Scientist: The target is UPF0213 protein F3I50_16835, from Gammaproteobacteria: MSQQWQLYIVRTAKGSLYTGITTDVMRRFDQHQTGRGARALRGKGPLALVFHCDAGDRASASRLEYQVKQLTRQQKLQLVAGQPVSLESWLGITAGD

The starting minibinder is: SDEFRQYLKNFFLILSMSYGKSPEFQRIKRAFERGEASDPEIARALVAFLERQGGMFDVLKIALKRMLAQ

Folding the sequences together gives this model.
């Protein structure tokens, strides 16, 4: 069976927002917190997980990750504040096609 | 509502990454899991808890307040 992927957003101590995908958000966040994760997050603690959602299979999660990474900082803050259940629906409205 | 409750489940997962060892947070979480308080009461308790922490989760606090205003 295919694994369920999740999309998540991490906030650094200075307020930067990092977007990632994983099959296990608890394990991946622990890796980030202990310096064993993304190079961009090393030394940027304390870290906070501020968003997560189901993202489907790997292909869907990768597409969603790309779309979220294209958002401005203000749009990412709006996403976090909105805490949408369906990320695809939220992106369709906010992306404004 | 089912949507309100789903948002609370998301908030607890997110906040557990930072506050999972806090006795106060755990009491709120257990009250939610056991149905010992209404969903709006749980949301208000989470807001009060977050107001006592730093500003790291201010955006989520705003989200909870918006849910309560509906």

Colleague: All structures and effects on binding here are computed predictions, not laboratory measurements.

Scientist: What does L13→F do in the binder's helix 1?

Colleague: Predicted affinity increases greatly, making this the running best. Leucine touches only target H52, while phenylalanine also reaches V25 and L49, so the ring may cover this largely nonpolar patch better.

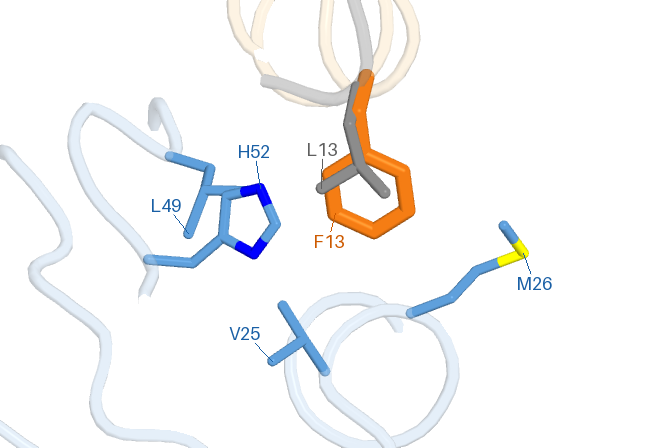
L13→F, with the old side chain gray, the new one orange, and target V25, M26, L49 and H52 blue. Only one of the repeated predictions is pictured each time, with dashes for its possible hydrogen bonds; only those that persist from model to model count as bonds in the text.

Scientist: And adding I14→V in helix 1, with L60→A and A63→R in helix 4?

Colleague: That mutant ranks far worse and cannot be placed reliably. Beforehand, I14 lies along target strand residues L49 to H52, L60 meets target V50, and A63 meets target A81. Lost hydrophobic bulk or crowding by arginine could be responsible.

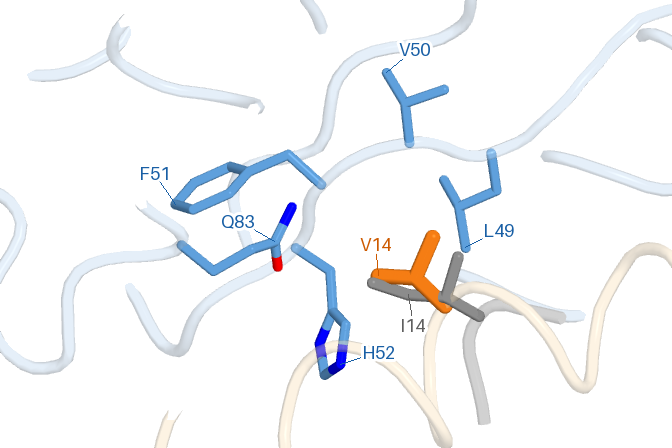
I14→V beside target L49 to H52 and Q83.

Scientist: What about R66→L in helix 4?

Colleague: The modelled interface deteriorates. Arginine only grazes target A81, and leucine makes no lasting contact, so the contacts explain little.

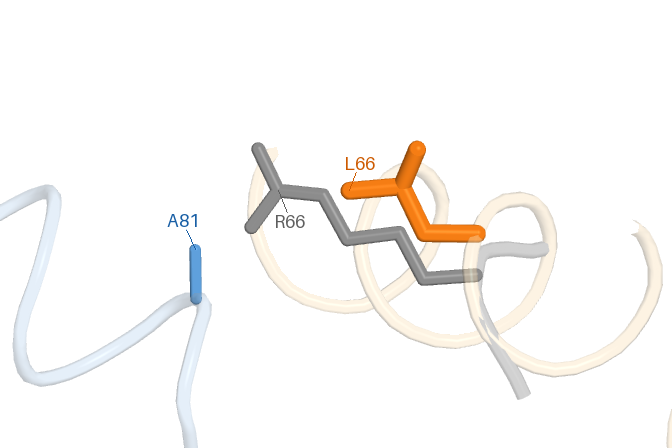
R66→L near target A81.

Scientist: And R66→N?

Colleague: The ranking holds about level, and R66 stays. Asparagine also loses target A81, which suggests this position suits a polar side chain regardless of that contact.

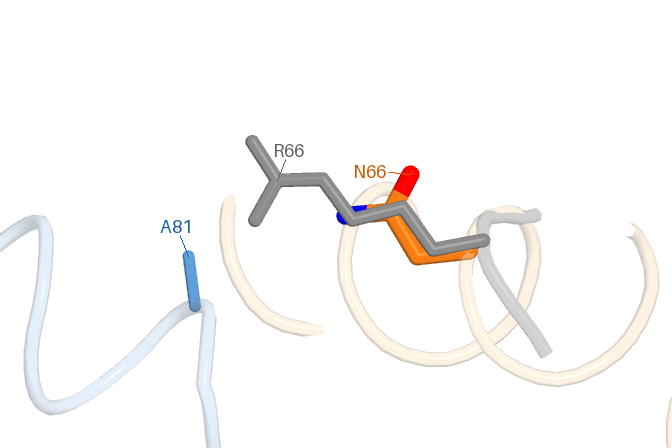
R66→N near target A81.

Scientist: How about N10→G in helix 1, F57→Y in the loop and A63→G?

Colleague: Predicted affinity decreases sharply. G10 loses asparagine's hydrogen bonds to target H52 and Q83, and G63 hardly reaches target A81, while Y57 keeps the ring against target A48 and V50. Two glycines may also loosen the helices, but no edit is isolated.

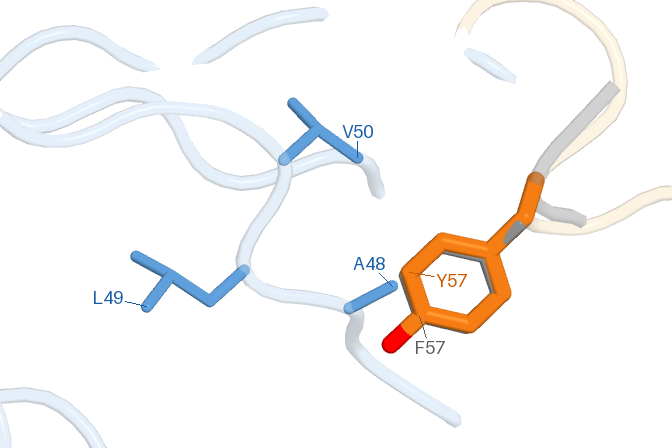
F57→Y beside target A48, L49 and V50.

Scientist: What of Y7→R in helix 1, M56→E in the loop and L60→I?

Colleague: This ranks far worse, with no dependable pose. The old side chains rest on the target at Q83, at P46 and A48, and at V50, respectively. Placing charged glutamate against a nonpolar patch is one possible cause.

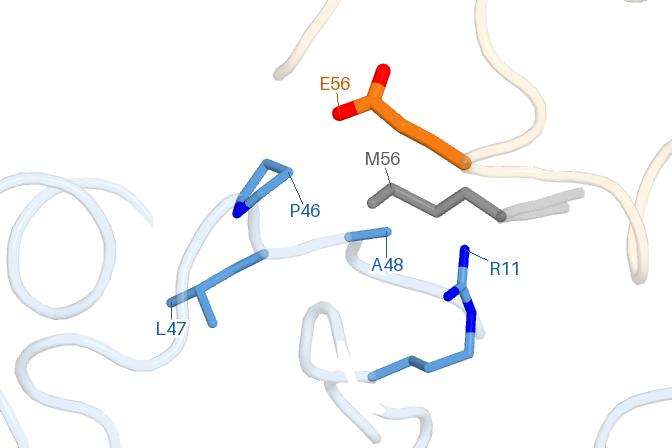
M56→E with target R11, P46, L47 and A48.

Scientist: And Y7→R with I14→Q and L60→V?

Colleague: The modelled interface improves, and all three carry forward. R7 keeps tyrosine's contact with target Q83 and adds a hydrogen bond to its backbone. Q14 follows the target strand as isoleucine does, but also hydrogen-bonds to H52 and the backbone of V50 and H52. V60 still meets target V50, while binder N10 loses its hydrogen bonds. The credit belongs to the combination.

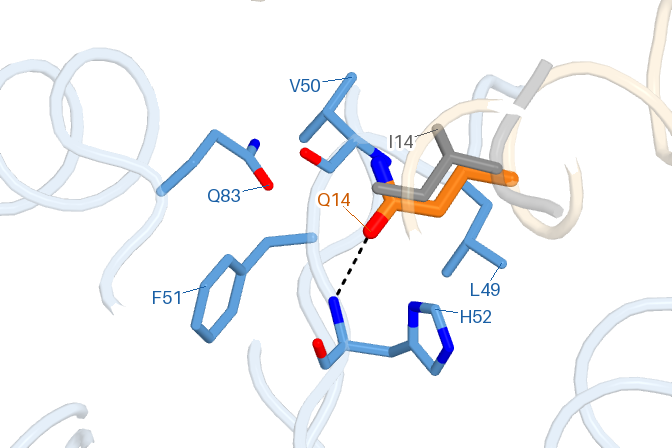
I14→Q beside target L49 to H52 and Q83.

Scientist: What does N10→R do from there?

Colleague: Predicted affinity hardly moves, so N10 stays. Arginine keeps the contact with target H52, reaches V85 and hydrogen-bonds to the backbone of P84 and V85, without evident benefit.

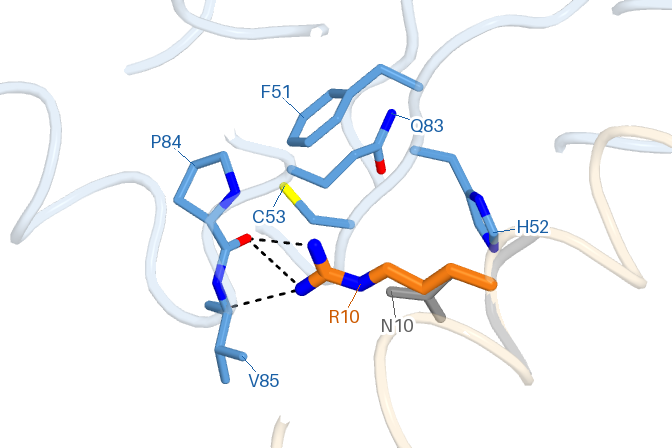
N10→R with target H52, Q83, P84 and V85.

Scientist: How do E3→Y, Q14→T and M17→Y fare, all in helix 1?

Colleague: They rank far worse, leaving the binder's placement uncertain. In the running best, E3 touches target V85, Q14 bonds to the strand, and M17 nestles among target M26, F29 and L49. A rigid tyrosine might fit poorly where flexible methionine sits, though any of the edits could contribute.

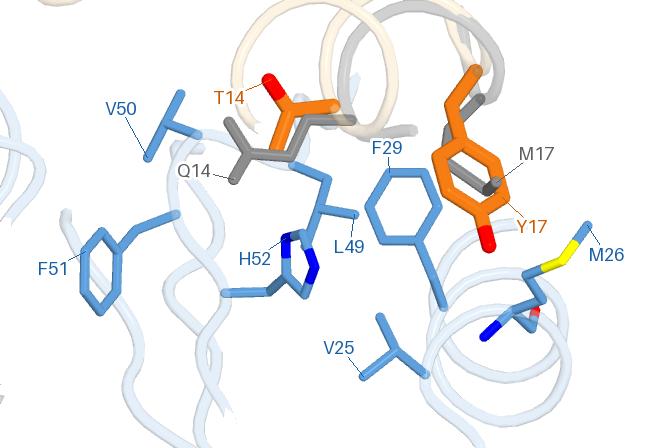
Q14→T and M17→Y with target M26, F29 and L49 to H52.

Scientist: And F11→Y, also in helix 1?

Colleague: The modelled interface deteriorates greatly. Either ring lies against target Q83, and binder Q14 gains a hydrogen bond there. However, binder R7 and Q14 lose their bonds to the target backbone at Q83 and V50, and F13 loses target M26. The added hydroxyl may shift how the helix sits.

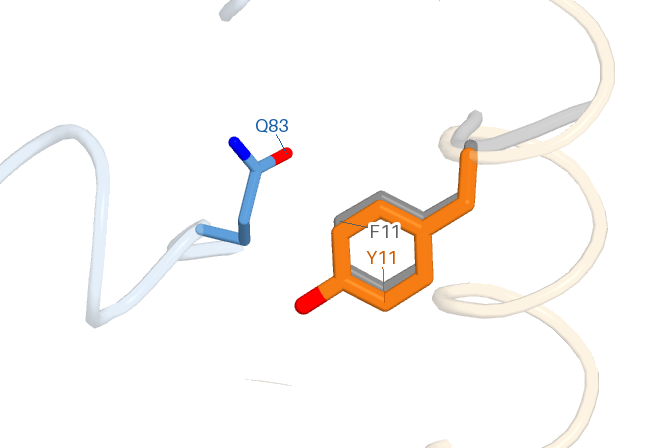
F11→Y beside target Q83.

Scientist: What happens with Q14→S?

Colleague: It ranks about the same, and Q14 stays. Serine touches only target L49, giving up glutamine's hydrogen bonds. A new bond from binder N10's backbone to target H52, and M56 reaching target A13, may compensate.

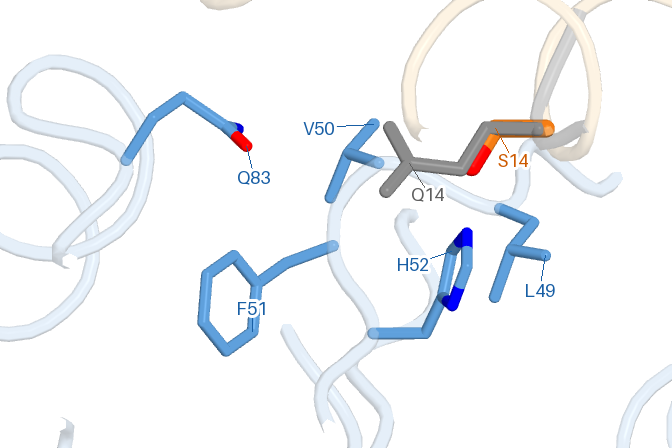
Q14→S beside target L49 to H52 and Q83.

Scientist: What about M56→G and F57→W in the loop, with I62→T in helix 4?

Colleague: Predicted affinity decreases. G56 trades methionine's packing against target P46 and A48 for a backbone hydrogen bond to target R11. W57 keeps target A48, but it and binder V59 both lose target V50. Position 62 skims target A81 either way. Reduced nonpolar packing is a plausible cause.

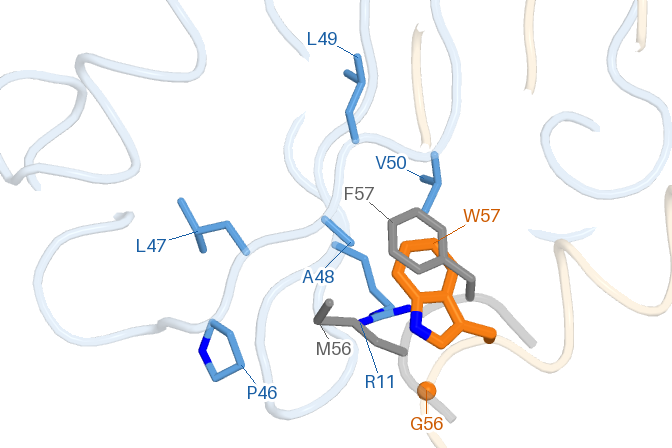
M56→G and F57→W with target R11 and P46 to V50.

Scientist: And F11→I?

Colleague: This mutant ranks better and becomes the running best. Isoleucine meets target Q83, as phenylalanine does. Binder Q14 exchanges its bonds to the strand's backbone for one to target Q83 and packing against V50, while M56 moves from target P46 to R11. Given the tyrosine result, a smaller nonpolar side chain may seat the helix better.

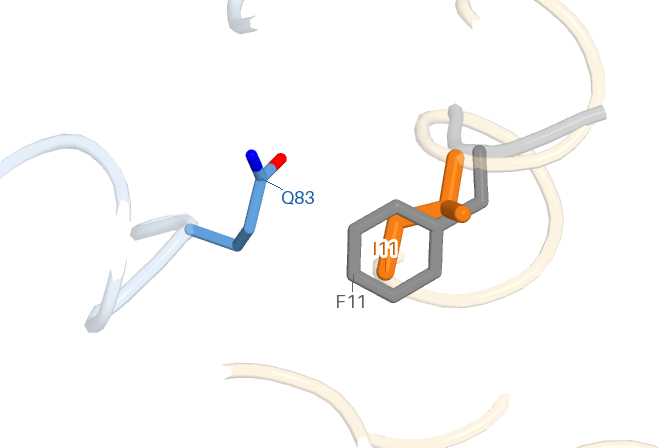
F11→I beside target Q83.

Scientist: How about Q14→A, with R52→K in helix 3 and V59→A in helix 4?

Colleague: The ranking is essentially unchanged, and none is kept. A14 retains only target L49, and A59 keeps target V80 but loses L77 and A81. Neither side chain at binder position 52 engages the target consistently. Binder I62 settling against target A81, and N10's backbone bonding to target H52, may offset the losses.

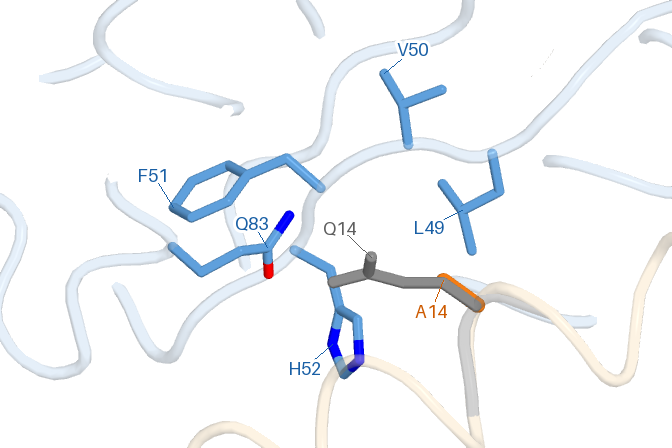
Q14→A beside target L49 to H52 and Q83.

Scientist: And F13→H, M56→V and R66→D together?

Colleague: Predicted affinity decreases steeply. H13 loses phenylalanine's hold on target V25, M26, L49 and H52. V56 merely brushes target A48, where methionine also spans R11, A13 and L47. D66 loses the hydrogen bond arginine now makes to target Q78. Three sites weaken at once, so none can be singled out.

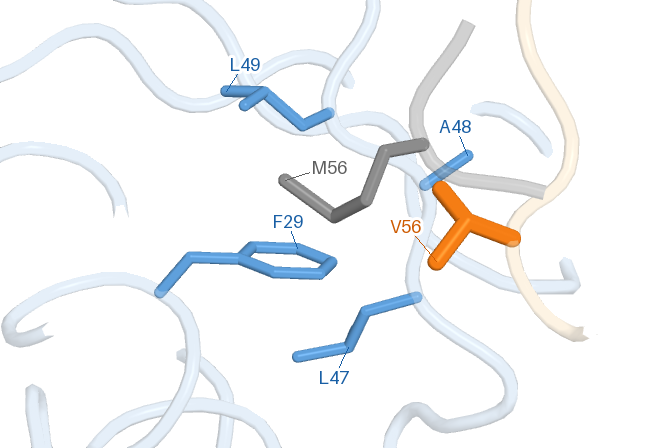
M56→V, with the old binder laid onto the new pose, near target F29 and L47 to L49.

Scientist: What does Q14→R do?

Colleague: It ranks worse. Arginine keeps hydrogen bonds to target H52 and Q83 and adds one to H52's backbone, but stops packing against V50, and binder F13 loses target L49. Since smaller residues are tolerated here, its length or charge may be the difficulty.

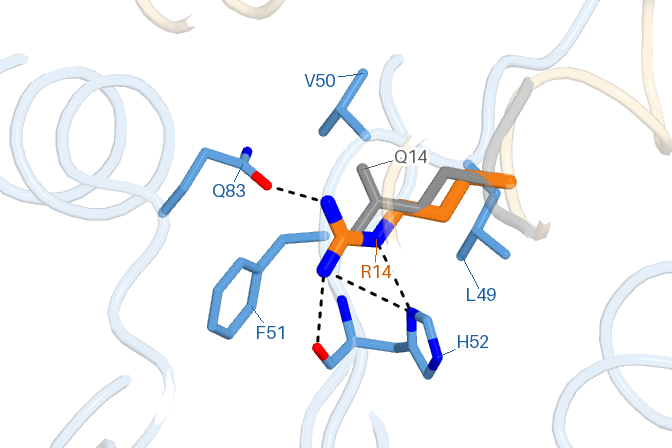
Q14→R beside target L49 to H52 and Q83.

Scientist: And F13→S?

Colleague: Predicted affinity stays about level, and F13 remains. Serine gives up the ring's packing and only grazes target M26 and H52, while binder M17 loses target L49. The contacts don't explain this tolerance, but the ring appears dispensable in this background.

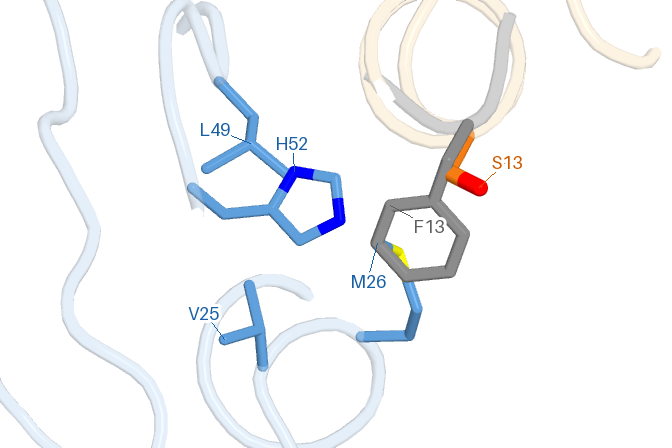
F13→S with target V25, M26, L49 and H52.

Scientist: What about V59→L?

Colleague: It ranks much the same, so V59 stays. Leucine keeps target L77 and V80 but loses A81, which binder I62 picks up, perhaps an even trade.

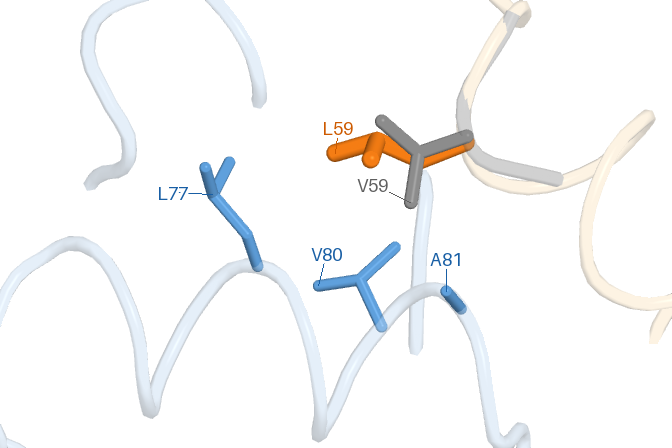
V59→L with target L77, V80 and A81.

Scientist: Which design ranks best overall?

Colleague: The one carrying Y7→R, F11→I, L13→F, I14→Q and L60→V, which ranks far better than the start and has a confidently predicted interface: SDEFRQRLKNIFFQLSMSYGKSPEFQRIKRAFERGEASDPEIARALVAFLERQGGMFDVVKIALKRMLAQ

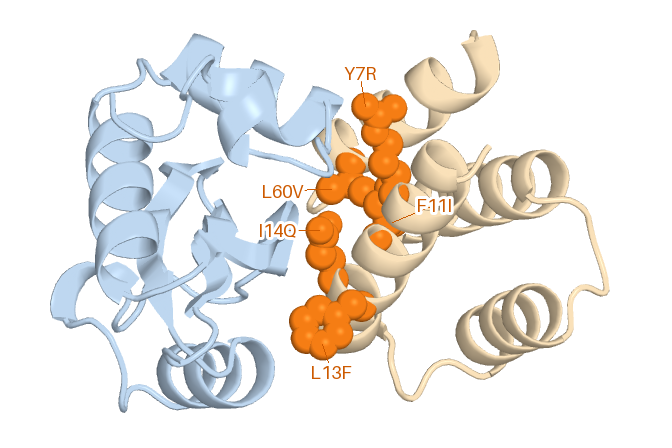
The final complex, with the target pale blue, the binder pale orange and side chains differing from the start as orange spheres.

Scientist: What does this target want from a binder?

Colleague: The predictions favor nonpolar cover over the target's A48 to H52 strand and neighboring helices. Binder helix 1 supplies F13 and M17 around target M26 and L49, plus a compact I11 at target Q83. Phenylalanine beats leucine at 13, although serine later matches it. The binder's M56, F57 and V60 cover the strand around A48 and V50, while its small V59 and A63 meet the target helix around A81.

Polar binder residues complete the modelled interface: R7 bonds to target Q83, Q14 to target H52 and Q83, and R66 to target Q78. Position 14 also accepts small side chains, and extra hydrogen bonds alone need not raise predicted affinity.

The predictions disfavor tyrosine at binder position 11, arginine at 14 and leucine at 66. Less certainly, because those edits come in groups, they argue against glycines in the contacting helices, bulky residues at 17, 57 or 63, and a shortened or charged side chain at 56.